Researcher: The target is a DUF4864 domain-containing protein from Opitutae: MRGWVVAFLGIWLATATAGAPERAESWRLSPAETRDAVRATVAAQLQALRAGKFDAAYALAASGIRRQFTAPGFAAMLRRGYPALLEHRRFEAGLVRGDRERHAQVTFTVYDAADTAKDYRYTLVNEDGRWLIEGVVAGRAEPSRGI

The starting binder is an antibody Fv: VH: QVQLQQSDAELVKPGASVKISCKASGYNFNIYGIHWVKQKPEQGLEWIGYILQYYGIIKYNEKFKGKATLTADKSSSTAYMQLNSLTSEDSAVYFCKMGEGKYWGQGTTLTVSS VL: DIVMTQSQKFMSTSLGNRVSVTCKASQNVGEYVAWFQQKPGQSPKTLIYSSDRRFSGVPDRFTGSGSGTDFTLTINNVQSEDLAEYFCQQTEESPFTFGGGTKLEIK

Folding the sequences together gives this model.
Amino acid sequence: MRGWVVAFLGIWLATATAGAPERAESWRLSPAETRDAVRATVAAQLQALRAGKFDAAYALAASGIRRQFTAPGFAAMLRRGYPALLEHRRFEAGLVRGDRERHAQVTFTVYDAADTAKDYRYTLVNEDGRWLIEGVVAGRAEPSRGI
Amino acid sequence: QVQLQQSDAELVKPGASVKISCKASGYNFNIYGIHWVKQKPEQGLEWIGYILQYYGIIKYNEKFKGKATLTADKSSSTAYMQLNSLTSEDSAVYFCKMGEGKYWGQGTTLTVSS
Amino acid sequence: DIVMTQSQKFMSTSLGNRVSVTCKASQNVGEYVAWFQQKPGQSPKTLIYSSDRRFSGVPDRFTGSGSGTDFTLTINNVQSEDLAEYFCQQTEESPFTFGGGTKLEIK
Repeated sequence: MRGWVVAFLGIWLATATAGAPERAESWRLSPAETRDAVRATVAAQLQALRAGKFDAAYALAASGIRRQFTAPGFAAMLRRGYPALLEHRRFEAGLVRGDRERHAQVTFTVYDAADTAKDYRYTLVNEDGRWLIEGVVAGRAEPSRGI
Repeated sequence: QVQLQQSDAELVKPGASVKISCKASGYNFNIYGIHWVKQKPEQGLEWIGYILQYYGIIKYNEKFKGKATLTADKSSSTAYMQLNSLTSEDSAVYFCKMGEGKYWGQGTTLTVSS
Repeated sequence: DIVMTQSQKFMSTSLGNRVSVTCKASQNVGEYVAWFQQKPGQSPKTLIYSSDRRFSGVPDRFTGSGSGTDFTLTINNVQSEDLAEYFCQQTEESPFTFGGGTKLEIK
């Protein structure tokens, strides 16, 4: 039984930077160009993880993750907490939502050899023009369907 | 200052191909994609496609698949659009445009004359 | 393809007036409409993105509004240099289609 929850991989206390009034707006569907870039980043990491290329997967993590983990530590954390991301046969991207600035979220569904689905919610940040992964948490089935 | 500098006007015969360049300067070329737009006075503006060079993503308007090919050279900060099998309907001004930015190239006039 | 309709092809006004250029999408595009200005003989210039966000360097007399299907570019205190054609474009779904344009004349 995996006792420790790495669902807080990007335990980013979102309150670390006093909430600006502009950040009070709800997340919105991201523009098409941003959706493509965000999806490409997550897809590239999932492909690297499936191939056992952990250095490539680590390179797609945001600076906050890289400050928290070494590359071997990152790999170990994923093996222990997120085996479905390493063992998937295919995946599907959901809608990309963002704050119209530097942050985005997307749910990916990964499928194993038996076609069993698991949802993961990714949070990304744009660092110098690059969308990088700052966190992932296991998702639950949503009653209203993520699209 | 940000600039998108396009190649010079072209006068070509039907059936030929042309490659229009768009050289970016004054910003990191990898941050924004490059869009291509066709303008004819009577038909307005048409979106041709874009390339997100950093991510290796290329998307086309279905109307221009087979007509246009988008590429980029990251080392020279230059995007390219090749137009194939030219006809008089391809005569237009072609613009490159910074993706989610405000800057446009100056335009490249293509004249296809029999 | 999403059709973007600018129903007024020509508009005429006087200096200092307020004008509104409208754009209607054939389906919901959320907030993903951009507005462009094209002066005679020049390339377009992007004014507004995401319906209401102005790029730096664009005068604040240009404002965008709307969501869903109905969008407006408002020009307050029209100046002589505002003589141009104005286009909307949806950026929600490929192909990213443009409106037909609205030419603004200044008397």

Where do they meet?

Modeller: All structures and binding effects here are predictions, not measurements. Heavy and light chain residues carry H: and L:, target residues have no prefix, and numbering is sequential along each chain.

The site centres on a helix bearing acidic Glu33 and Asp36, basic Arg35, and small Ala32, Ala37 and Ala40. The heavy chain covers much of this helix and reaches the stretch from Asp128 to Trp131. The light chain meets Arg28 to Ala32, Arg35 and Arg100.

Researcher: H:Tyr55 in CDR-H2 rests on Ala37 and Ala40 and hydrogen-bonds to the Trp131 backbone. Predict the consequence of H:Y55F for target engagement.

Modeller: Probably far weaker engagement, so the start remains the parent sequence. The variant cannot be placed reliably on the target. Phenylalanine lacks the hydroxyl that reaches Trp131, which may contribute, but there are no contacts to explain so large a drop.

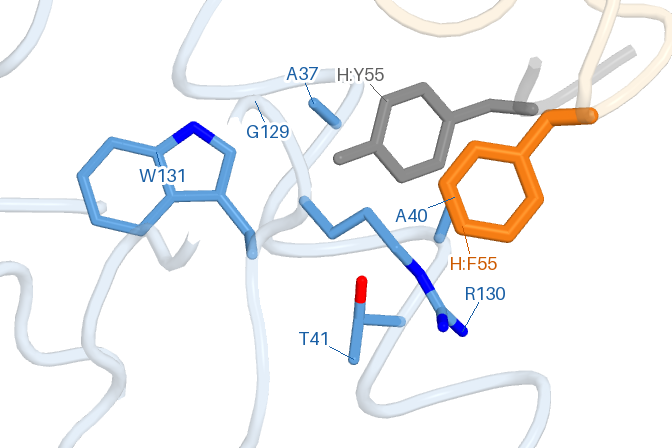
H:Y55F overlaid on the starting pose near Ala37, Ala40 and Trp131, with the old side chain gray, the new one orange and target residues blue. Only one of the repeated predictions is pictured each time, with dashes for its possible hydrogen bonds; a bond that most other predictions lack is treated as absent in the text.

Researcher: H:Ile57 lies against Asp36 and Ala40, while L:Glu31 in CDR-L1 forms salt bridges with Arg28 and Arg100. Tell me whether H:I57R with L:E31L affects binding.

Modeller: It seems to: predicted binding weakens, and neither change is kept. H:Arg57 pairs with Asp36, but H:Lys59 loses its own bridge there, and H:Tyr54 loses a hydrogen bond to Arg130. L:Leu31 touches Arg28 and Arg100 without balancing their charge. The new bridge may merely replace an old one, leaving the other losses uncompensated.

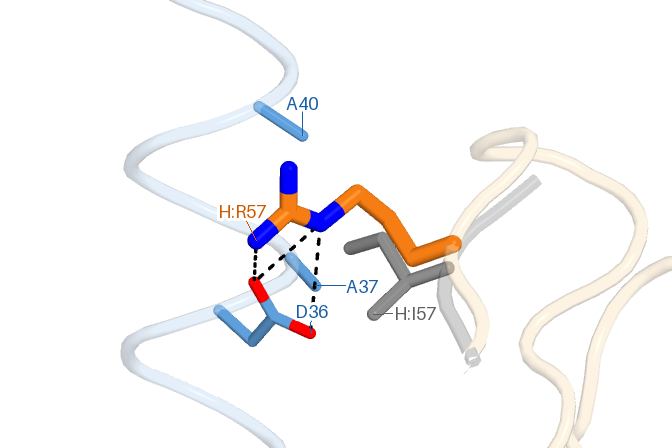
H:I57R beside Asp36, Ala37 and Ala40.

Researcher: H:Ile31 in CDR-H1 touches Gly129, and H:Tyr55 spans Ala37, Ala40 and Trp131. Does H:I31S with H:Y55P tend to improve or spoil binding?

Modeller: It tends to improve it in the predictions, and this becomes the parent sequence. H:Ser31 only grazes Gly129, and H:Pro55 keeps just Ala37. However, H:Asn28 now bonds to the Asp128 backbone, H:Asn30 meets Gly129, and L:Tyr32 bonds to Arg100. A smaller residue may let CDR-H1 settle closer, though neither change can be credited alone. The Trp131 bond is evidently dispensable here.

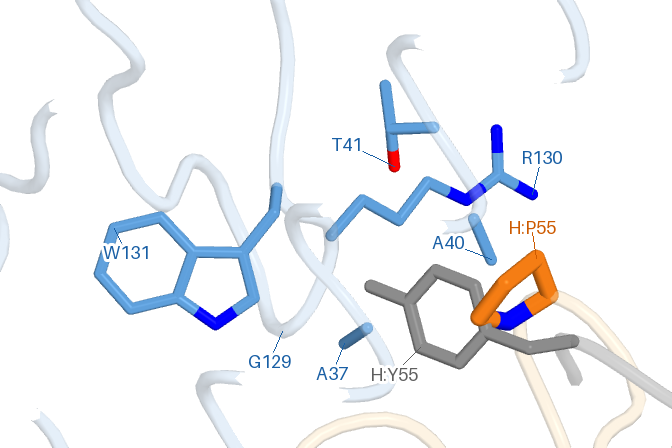
H:Y55P beside Ala37, Ala40 and Trp131.

Researcher: H:Pro55 now touches Ala37, and L:Glu31 still pairs with Arg28 and Arg100. Is the variant with H:P55Y and L:E31K a weaker or stronger partner?

Modeller: Apparently neither, as modelled, so the parent sequence stays. Tyrosine regains Ala40 and the Trp131 bond, while L:Lys31 replaces the salt bridges with a positive charge near Arg100. A gain and a penalty may be cancelling.

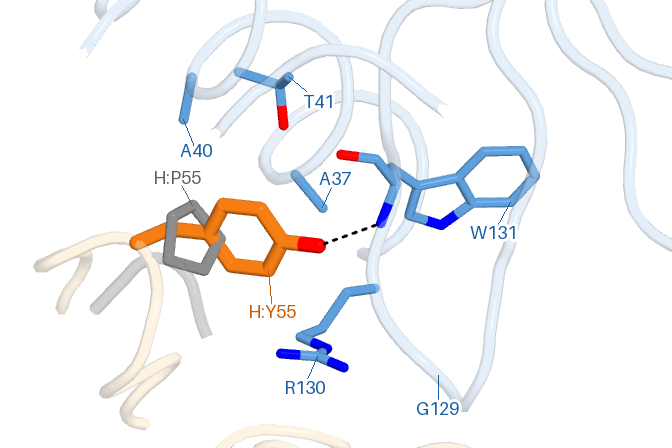
H:P55Y beside Ala37, Ala40 and Trp131.

Researcher: In CDR-H2, H:Tyr54 leans on Arg130 and H:Lys59 pairs with Asp36. Does H:Y54P with H:K59P make the binder stickier?

Modeller: No, it is predicted to be far less sticky, and both changes are dropped. No dependable bound arrangement emerges. Proline supplies neither an aromatic face nor a charge, and two of them could distort the backbone, but their effects cannot be separated.

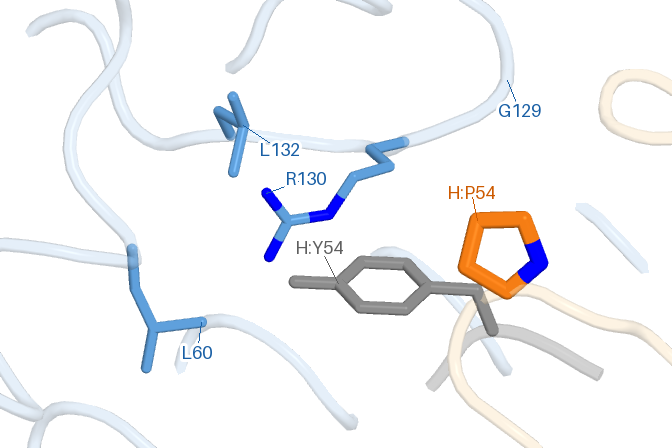
H:Y54P beside Leu60, Arg130 and Leu132.

Researcher: H:Gly99 in CDR-H3 hardly reaches Glu33. L:Glu92 in CDR-L3 holds Arg35 by a salt bridge and through its own backbone. Where does H:G99S with L:E92A land relative to the parent sequence?

Modeller: Above it in predicted binding, so both changes carry forward. H:Ser99 hydrogen-bonds to Glu33. L:Ala92 gives up the salt bridge, but its backbone keeps Arg35 and gains a bond to the Ala32 backbone. Plausibly a small hydroxyl suits the carboxylate of Glu33, while the light chain position works mainly through its backbone. Either change could supply the gain.

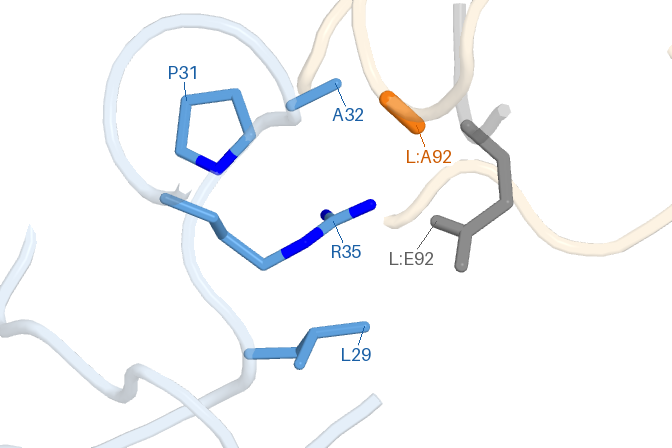
L:E92A beside Pro31, Ala32 and Arg35.

Researcher: In this new parent sequence, H:Pro55 sits on Ala37 and Ala40. Predict the consequence of H:P55Y alone.

Modeller: Probably stronger engagement, and the tyrosine is kept. It covers both alanines, lies against Trp131 and hydrogen-bonds to that residue's backbone. H:Tyr32 also gains bonds to Asp128 and Gly129. The ring likely fills the space above the small alanines while its hydroxyl reaches the neighbouring strand.

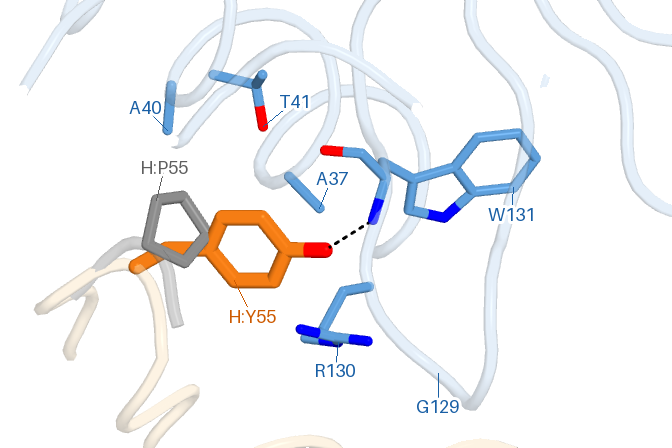
H:P55Y near Ala37, Ala40 and Trp131.

Researcher: So H:Tyr32 holds Asp128 and Gly129, and H:Tyr55 links the alanines to Trp131. Tell me whether H:Y32Q with H:Y55M affects binding.

Modeller: It seems to: modelled binding weakens, so both tyrosines stay. H:Gln32 finds no lasting contact, and H:Met55 touches only Ala40. These flexible side chains probably cannot reproduce a broad ring tipped with a hydroxyl, although each one's share of the loss is unknown.

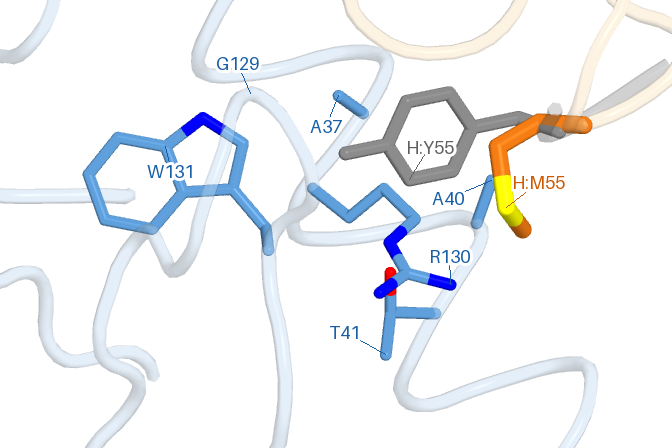
H:Y55M beside Ala37, Ala40 and Trp131.

Researcher: L:Tyr32 bonds to the Leu29 backbone and covers Leu29, Ser30, Pro31 and Arg100. L:Asp52 in CDR-L2 pairs with Arg100. Does L:Y32R with L:D52A tend to improve or spoil binding?

Modeller: It is expected to spoil it, and the parent sequence stands. L:Arg32 keeps the Leu29 bond but otherwise rests only on Pro31, while L:Ala52 makes no persistent contact. Removing an acid and adding a base probably suits this arginine-rich patch poorly.

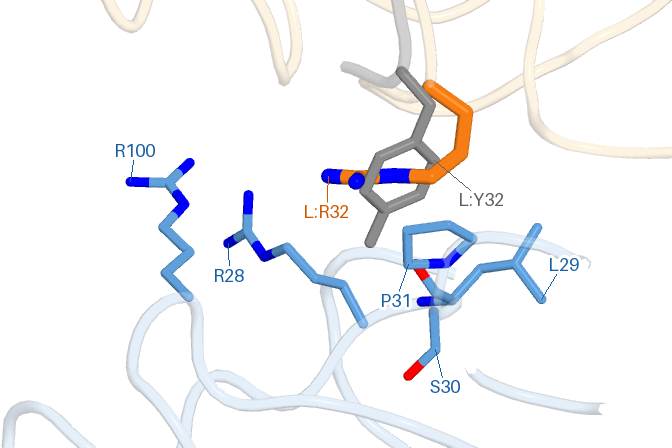
L:Y32R beside Leu29, Pro31 and Arg100.

Researcher: H:Tyr50 in CDR-H2 lies against Glu33 and hydrogen-bonds to Asp36. Is the H:Y50K variant a weaker or stronger partner?

Modeller: Apparently neither, by prediction, and it is not adopted. Lysine forms salt bridges with both acids, but H:Lys59 loses Asp36 and H:Tyr55 no longer lies against Trp131. Those losses, and the cost of stripping water from a charge, may offset the new pairing.

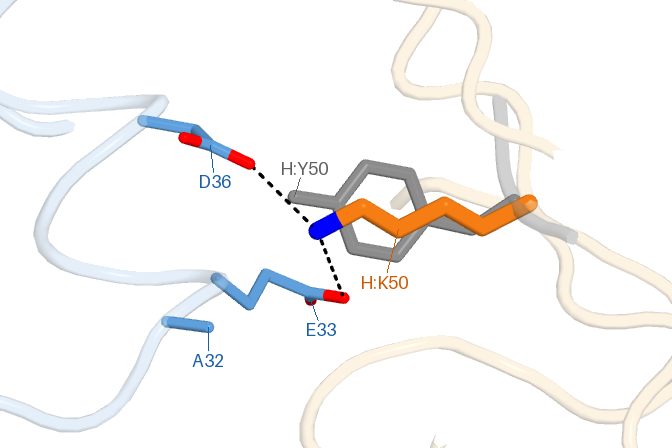
H:Y50K beside Ala32, Glu33 and Asp36.

Researcher: H:Glu100 in CDR-H3 sits near the like-charged Glu33, and L:Phe96 in CDR-L3 touches Ala32. Does H:E100D with L:F96Y make the binder stickier?

Modeller: No, less sticky as computed, so neither is kept. H:Asp100 has no stable contact, while L:Tyr96 keeps Ala32 and adds a bond to the Glu33 backbone. These contacts look favorable and do not explain the decline.

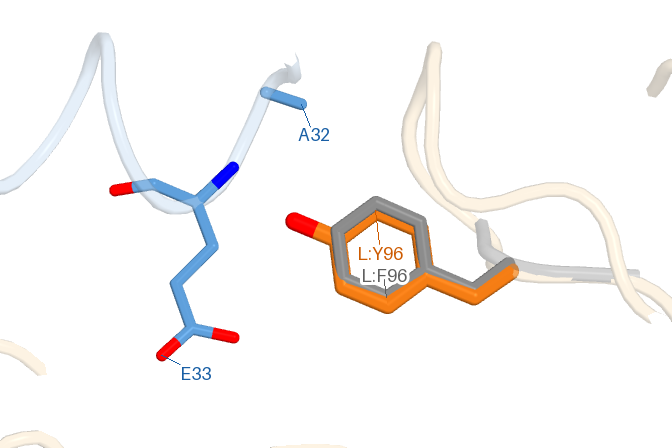
L:F96Y beside Ala32 and Glu33.

Researcher: H:Ser31 now bonds to the Asp128 backbone and touches Gly129 and Arg130. Where does H:S31G land relative to the parent sequence?

Modeller: On par in predicted binding, and serine stays. Glycine only brushes those residues, which suggests that the serine's hydrogen bond adds little net benefit.

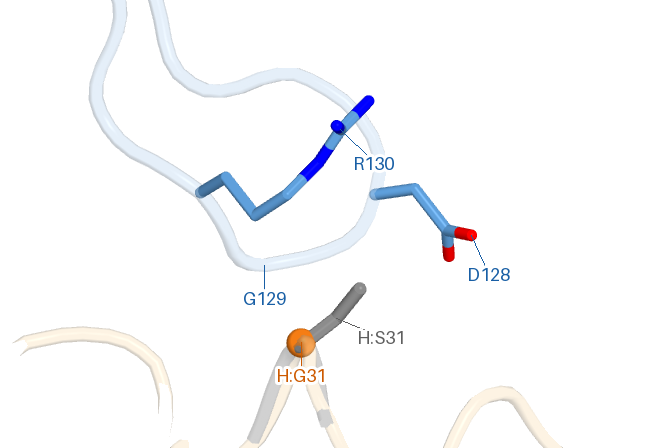
H:S31G beside Asp128, Gly129 and Arg130.

Researcher: L:Tyr32 still bonds to Leu29 and covers Ser30, Pro31 and Arg100, while L:Ser94 grazes Ala32. Predict the consequence of L:Y32I with L:S94V.

Modeller: Probably no change in engagement, so the parent sequence is retained. L:Ile32 rests on Leu29 and Pro31 without the hydrogen bond, and L:Val94 has no regular partner. Nonpolar cover of this loop may be enough.

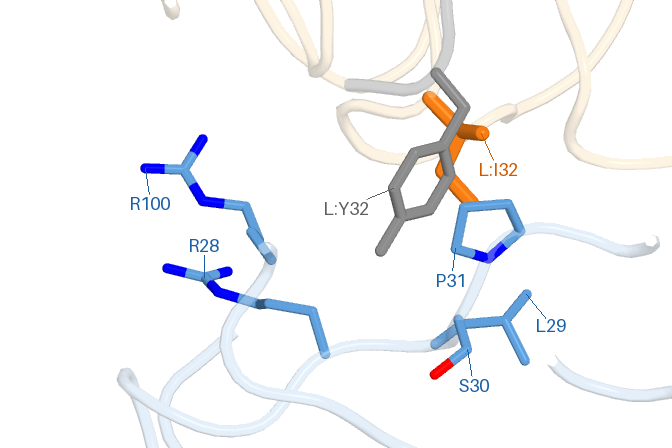
L:Y32I beside Leu29, Ser30 and Pro31.

Researcher: L:Glu31 currently pairs with Arg28 and leans on Arg100. Tell me whether L:E31Q affects binding.

Modeller: It doesn't appear to in the predictions, and glutamate remains. Glutamine hydrogen-bonds to both arginines, so a neutral acceptor can apparently stand in for the charge.

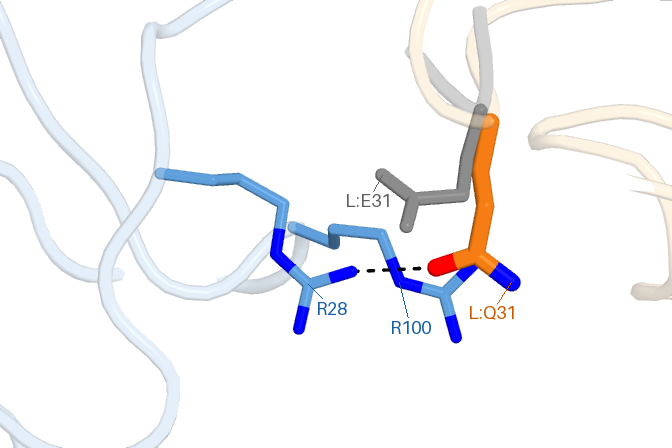
L:E31Q beside Arg28 and Arg100.

Researcher: H:Glu100 is still near Glu33, and L:Phe96 on Ala32. Does H:E100N with L:F96L tend to improve or spoil binding?

Modeller: It seems to do neither, as modelled, and is not carried forward. H:Asn100 removes the like charge and scarcely meets Glu33, while L:Leu96 nearly loses Ala32. Reduced repulsion might balance poorer packing, or both effects might be small.

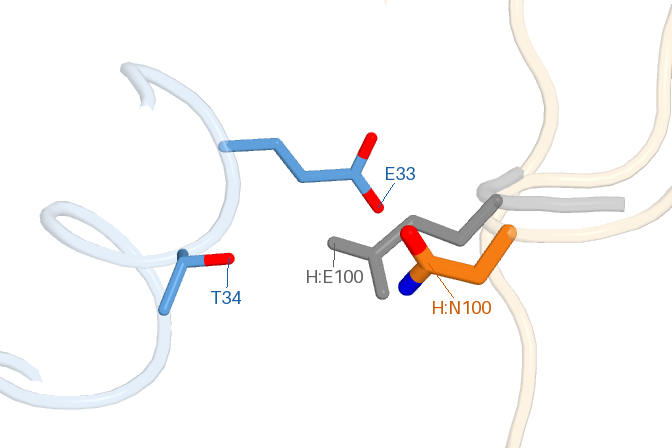
H:E100N beside Glu33 and Thr34.

Researcher: Which design comes out best overall?

Modeller: The one carrying H:I31S, H:G99S and L:E92A, with H:Tyr55 restored. It is predicted to bind far better than the start, with a confidently modelled interface: VH: QVQLQQSDAELVKPGASVKISCKASGYNFNSYGIHWVKQKPEQGLEWIGYILQYYGIIKYNEKFKGKATLTADKSSSTAYMQLNSLTSEDSAVYFCKMSEGKYWGQGTTLTVSS VL: DIVMTQSQKFMSTSLGNRVSVTCKASQNVGEYVAWFQQKPGQSPKTLIYSSDRRFSGVPDRFTGSGSGTDFTLTINNVQSEDLAEYFCQQTAESPFTFGGGTKLEIK

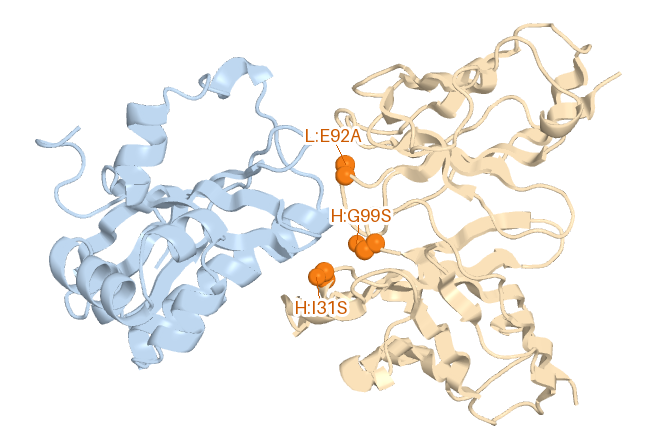
The whole final complex, with the target pale blue, the binder pale orange and side chains that differ from the start as orange spheres.

Researcher: What does this target want from a binder?

Modeller: The predictions favor H:Tyr55 spanning Ala37, Ala40 and Trp131, the preference best supported by single changes. They also favor polar partners around the helix's acids: H:His35 and H:Ser99 for Glu33, and H:Tyr50 and H:Lys59 for Asp36. Beside Asp128 and Gly129, a small residue such as H:Ser31 does well next to aromatic H:Tyr32.

On the light chain, they favor glutamate or glutamine at L:31, a ring or nonpolar side chain at L:32, and L:Asp52 facing Arg100, with the L:Ala92 backbone holding Ala32 and Arg35. Several of these preferences rest on paired changes or contacts alone.

They disfavor phenylalanine at H:55, prolines at H:54 and H:59 together, replacing H:Tyr32 and H:Tyr55 together with flexible side chains, and combining an added base with a lost acid near Arg100. Extra positive charge near Asp36 brings no predicted gain in variants that lose the H:Lys59 bridge, so a new contact is best weighed against whatever it displaces.